# Minibinder design against a Paenibacillus DUF2577 domain-containing protein

Target sequence: MLDVIKKAGIGAVEAGQPVQVQFGQVVSLQPLAVRLDQRLTLPSGALVVPESLAARVLAVGDSLILLRMQGGQSYVVLDRMVTP

Starting binder: DKHPLKIDKDKVVDIAKNSKDPAKDAGQLFKDAIDKNPMPTFMDLILGVATILALVFASSDASAKTKKAITDAVVKVYHDAIAKGGDKYAVYHQ

In silico complex, binder last:
Amino acid sequence: MLDVIKKAGIGAVEAGQPVQVQFGQVVSLQPLAVRLDQRLTLPSGALVVPESLAARVLAVGDSLILLRMQGGQSYVVLDRMVTP
Amino acid sequence: DKHPLKIDKDKVVDIAKNSKDPAKDAGQLFKDAIDKNPMPTFMDLILGVATILALVFASSDASAKTKKAITDAVVKVYHDAIAKGGDKYAVYHQ
Repeated sequence: MLDVIKKAGIGAVEAGQPVQVQFGQVVSLQPLAVRLDQRLTLPSGALVVPESLAARVLAVGDSLILLRMQGGQSYVVLDRMVTP
Repeated sequence: DKHPLKIDKDKVVDIAKNSKDPAKDAGQLFKDAIDKNPMPTFMDLILGVATILALVFASSDASAKTKKAITDAVVKVYHDAIAKGGDKYAVYHQ
């Protein structure tokens, strides 16, 4: 299931600027921080939280779909995944 | 049968640079693209958002505030489409 979504990042290359779909887990709420892997945790300053997602309750451990924007300096929080 | 969303890339760039209300126009552009696809997959919706935002964030003329407003509008359209799809997307989303 997650593997299909990971391949989606390739499709955004056609915009002439690569945007990658990535996954992360919430590790802090105040401030918001999202862990991508063992070596990289995104601070709140790197995250763009859309209003429609900010109205939802997030919890530590939640899985998020992220869009890594060109340059790797901004990540848009697109959605919360249900973890089976 | 794969039918990715048809997004007019030149129009996205024009909206980001010239529109009087770029959030509204970008949101409507995305909604129109979704409505023209008879059966968008979950991946089609994700890639549609990614395509629009890639072009918007690549635009050097748009302020951070404008980029956020466009992001809010486009992601809202994405979530509205997910909700309208009901059980079709339930395995991926609450």

All structures and effects on binding here are a model's predictions, plausible estimates rather than measurements.

## 1. T71->V and K76->L

Mutating the starting binder, our first template, with T71->V and K76->L leaves predicted affinity about the same. On binder helix 4, valine keeps threonine's contact with target V76 and adds target P50. Binder residue 76 only grazes target S52, whether charged or nonpolar.

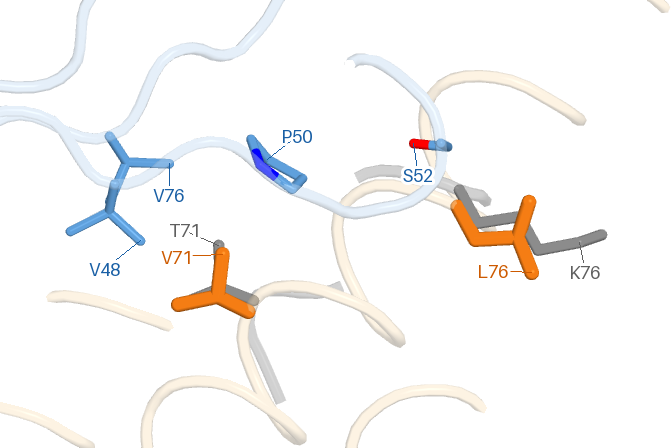
T71->V and K76->L near target V48, P50, S52 and V76, with old side chains gray, new ones orange and target residues blue. Here and below, any dashes link polar atoms that lie close in one sampled model; a bond that most other predictions lack is treated as absent in the text.

## 2. A50->F and A54->I

A50->F with A54->I makes no clear difference to predicted binding. In helix 3, phenylalanine reaches target Q20 and L67, while isoleucine gives up alanine's packing against target V19. The effects may offset each other.

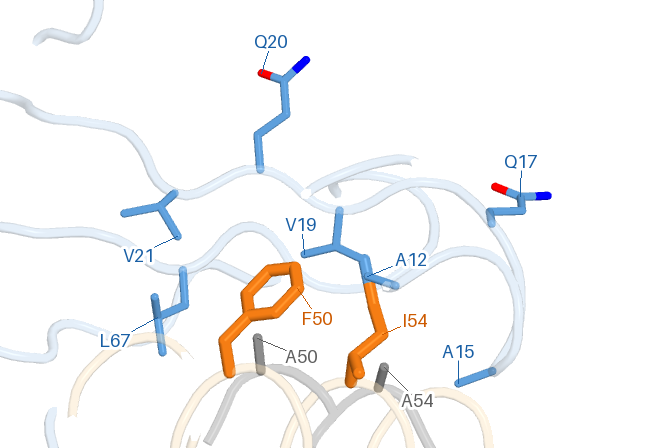
A50->F and A54->I with target V19, Q20, V21 and L67.

## 3. D72->T and Y92->I

The D72->T, Y92->I mutant is a much poorer predicted binder. D72 lay against target P50 and E51, hydrogen-bonding to the E51 backbone, whereas threonine makes no lasting contact. In helix 5, isoleucine loses tyrosine's packing on target M1 and I5 and its backbone hydrogen bond with target V82. Either mutation could be responsible.

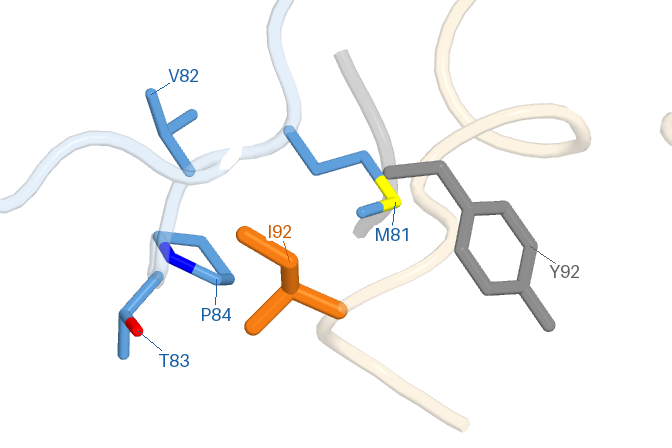
Y92->I near target M81 and V82, with the old binder overlaid on the new pose.

## 4. A50->M and L53->I

A50->M and L53->I together give a large predicted loss. Local packing does not explain it: methionine meets target V21 and L67, and isoleucine keeps target V76 while adding M69. Farther away, hydrogen bonds from binder H79 to target R56 and binder Y92 to target V82 disappear, so the binder may sit differently.

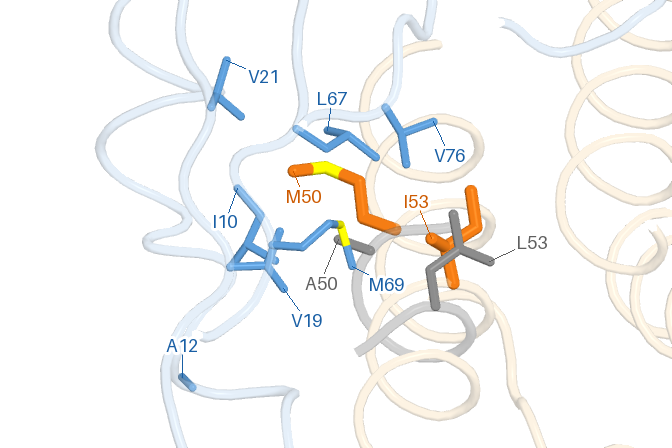
A50->M and L53->I with target V21, L67, M69 and V76.

## 5. Y78->A and H93->F

With Y78->A and H93->F, the design is far less likely to bind, by the model, which cannot place it reliably. Binder Y78 packed against target L78, and both Y78 and H93 hydrogen-bonded to target D79, with H93 also bonding to target R56. Neither replacement side chain can form such bonds, and alanine also removes a ring.

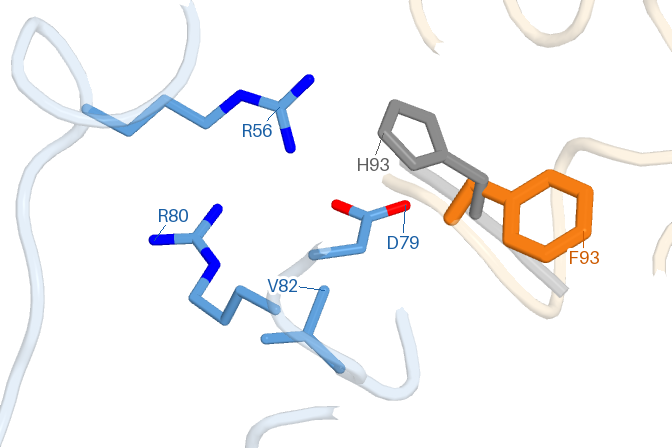
H93->F with target R56, D79, R80 and V82.

## 6. D72->Q and Y78->F

Combining D72->Q and Y78->F is expected to reduce affinity sharply. Glutamine removes a like-charge pairing with target E51 and keeps the bond to its backbone. Phenylalanine retains tyrosine's packing but lacks the hydroxyl that bonded to target D79. These modest changes do not readily account for so large a loss.

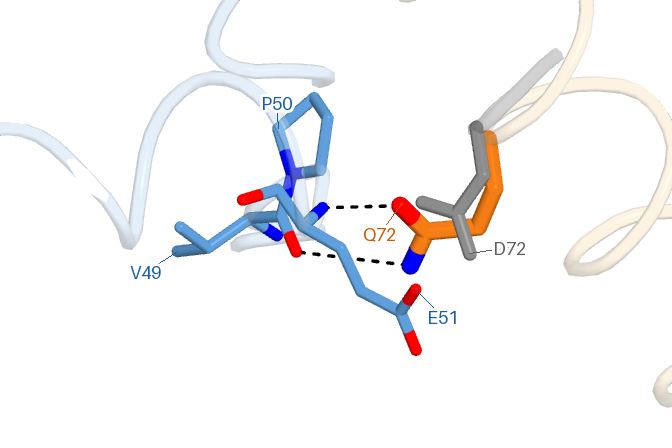
D72->Q with target V49, P50 and E51.

## 7. Y78->F and Q94->S

Predicted affinity holds steady with Y78->F and Q94->S. Hydrogen bonds from these binder positions to target D79 and R80 are lost, so both seem dispensable. Because Y78->F is tolerated here, suspicion for mutant 6 shifts toward D72->Q, though neither pairing isolates it.

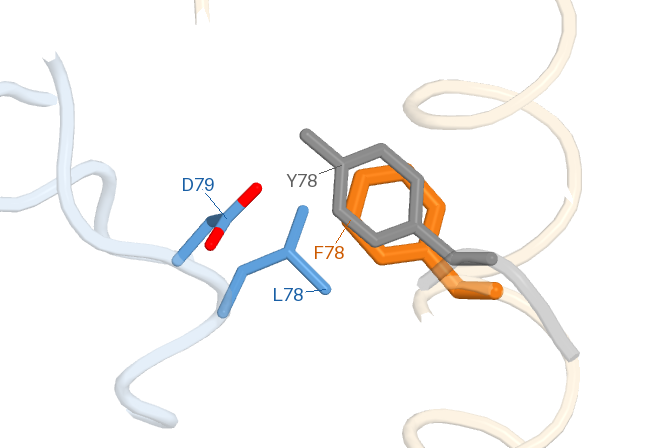
Y78->F with target L78 and D79.

## 8. K68->V and T71->F

K68->V plus T71->F is a large predicted loss. Lysine lay along target V48 and hydrogen-bonded to the target V49 backbone, and the short valine does neither. Phenylalanine contacts target P50 and V76, but the pose shifts and binder V49 and L53 lose their packing. The missing lysine, crowding by the ring, or both may be the cause.

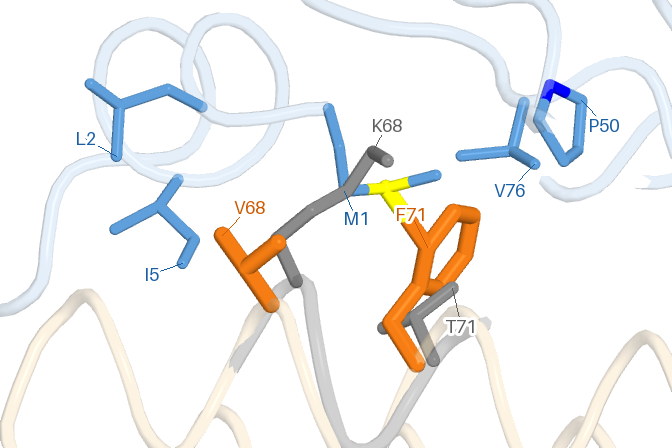
K68->V and T71->F with target M1, L2, I5, P50 and V76, the old binder overlaid on the new pose.

## 9. I46->L and D72->Q

The I46->L, D72->Q mutant is a far poorer predicted binder, with no dependable pose. Binder I46 rested on target L78, where leucine's different branching might fit less well. However, every replacement of D72 so far has accompanied a steep drop, so I46->L may be blameless.

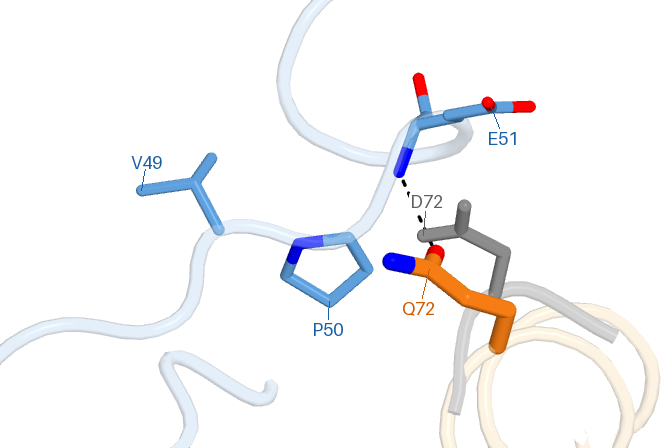
D72->Q beside target V49, P50 and E51.

## 10. F42->N and F57->I

F42->N and F57->I are expected to reduce affinity greatly, and the model finds no convincing placement. The rings lay toward opposite ends of helix 3, F42 against target I5 and I65, and F57 against target M69. Polar asparagine and smaller isoleucine probably cover these hydrophobic surfaces poorly, although their effects cannot be separated.

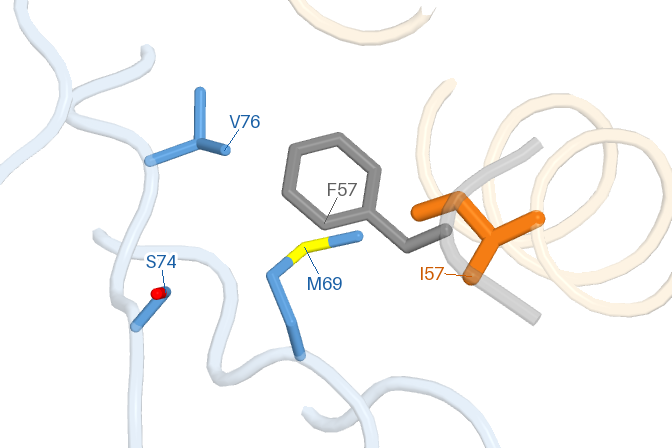
F57->I with target M69, S74 and V76.

## 11. A54->S and V75->A

A54->S with V75->A yields a better predicted binder, which becomes the template. Serine leaves target V19 and only brushes target Q20 and M69, while alanine keeps target P50 but releases target L78. Meanwhile, binder V49, L53 and F57 gain packing on target L67, M69 and V76, respectively. A smaller residue 75 may let helix 3 settle closer, but the credit belongs to the pair.

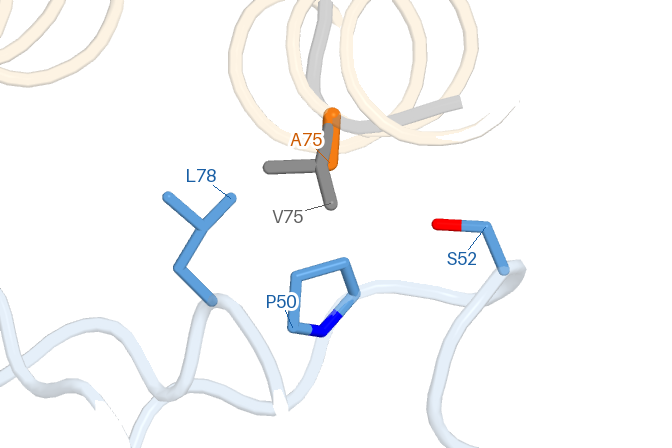
V75->A with target P50, S52 and L78.

## 12. S59->Q and T71->V

S59->Q and T71->V leave the new template's predicted affinity essentially unchanged. Binder loop residue 59 stays clear of the target. Valine at 71 adds target V48 to its contacts with P50 and V76, without evident benefit.

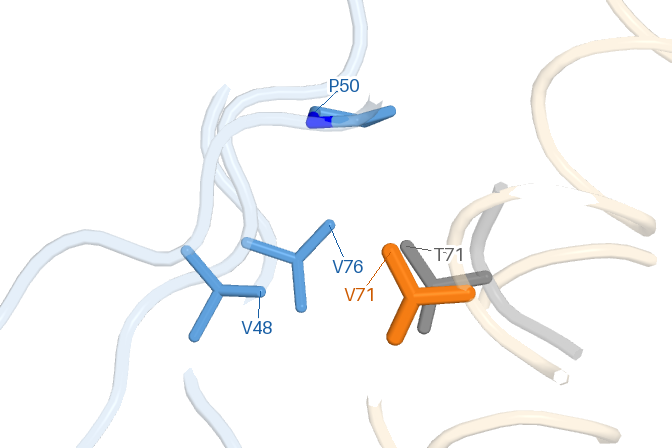
T71->V with target V48, P50 and V76.

## 13. A50->M and L53->Y

The model rates the A50->M, L53->Y mutant less likely to bind. Methionine spreads across target V19, Q20 and V21, and tyrosine adds target L67. Binder I46, however, loses target V21 and L78, and binder V49 loses target L67, suggesting that the larger residues displace their neighbors. Both A50->M mutants fare worse, but both also alter L53, and A50->F was tolerated, so bulk at 50 is not a sufficient explanation.

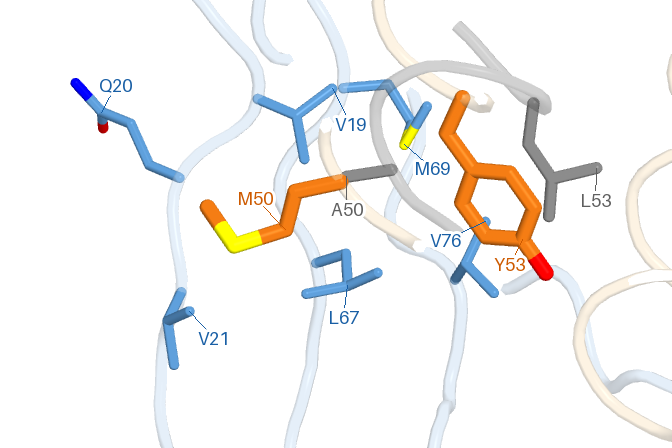
A50->M and L53->Y with target V19, Q20, V21, L67, M69 and V76.

## 14. L53->M and T71->L

L53->M with T71->L is predicted to bind about as well as the template. Methionine keeps target M69 but loses target V76, while leucine covers target V48, P50 and V76. Both sites appear to accept a similar aliphatic residue.

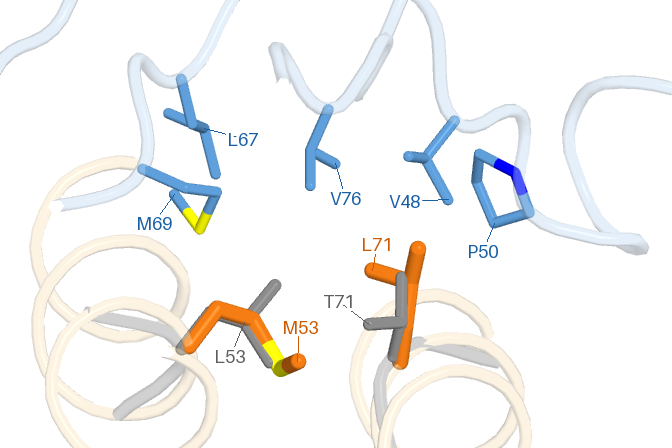
L53->M and T71->L with target V48, P50, L67, M69 and V76.

## 15. D1->S and A62->V

D1->S and A62->V bring a predicted gain, and this mutant becomes the template. Both are binder loop positions with no stable target contact before or after. Binder M43 picks up packing on target A8, but the contacts offer little explanation and the effect is presumably indirect.

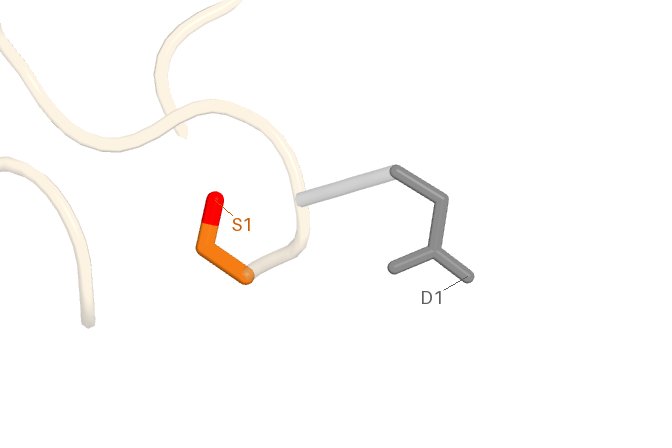
D1->S, with the old binder overlaid on the new pose and no target residue close enough to draw.

## 16. T71->V and I82->K

Adding T71->V and I82->K is neutral for predicted binding, so the template stays. Valine again reaches target V48, and lysine on helix 4 forms a new salt bridge with target D79, while binder M43 loses target A8. The cost of desolvating the charges may cancel the bridge's benefit.

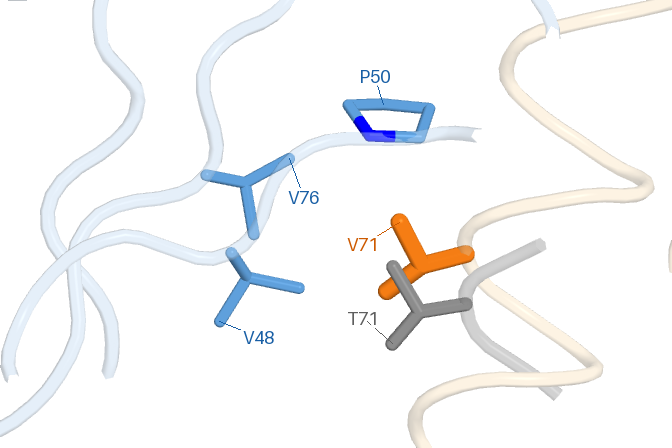
T71->V beside target V48, P50 and V76.

## Final design

Mutant 15 is the best overall, carrying D1->S, A54->S, A62->V and V75->A. It is a far better predicted binder than the start, with a confidently modelled interface.

Final sequence: SKHPLKIDKDKVVDIAKNSKDPAKDAGQLFKDAIDKNPMPTFMDLILGVATILSLVFASSDVSAKTKKAITDAVAKVYHDAIAKGGDKYAVYHQ

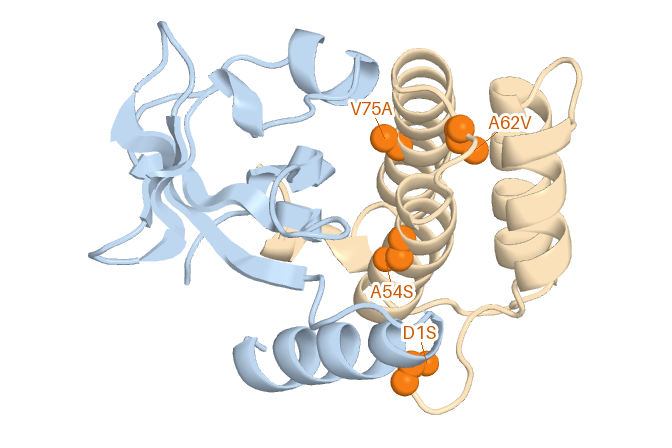
The final complex, with the target pale blue, the binder pale orange and side chains that differ from the start as orange spheres.

## What the target wants

The predictions favor a hydrophobic face on binder helix 3. F42 and M43 cover target I65, V4, I5 and A8, I46 and V49 cover target V21, L67 and L78, and L53 and F57 cover target M69 and V76. Leucine or methionine suits position 53.

On helix 4, they favor long K68 against target V48, threonine or a medium aliphatic residue at 71, and D72 at the target E51 backbone despite the like charge. Small A75 against target P50 is favored in combination with S54. An aromatic residue at 78 packs on target L78, and H79 and H93 supply hydrogen bonds to target R56 and D79, respectively. Y92 pairs with the target V82 backbone.

Since all mutations were paired, the cautions are tentative. Avoid replacing D72, removing the rings at 42 and 57 together, stripping Y78 and H93 together, or combining A50->M with isoleucine or tyrosine at 53. Also avoid shortening K68 while placing a ring at 71. Extra contacts alone do not reliably improve predicted affinity.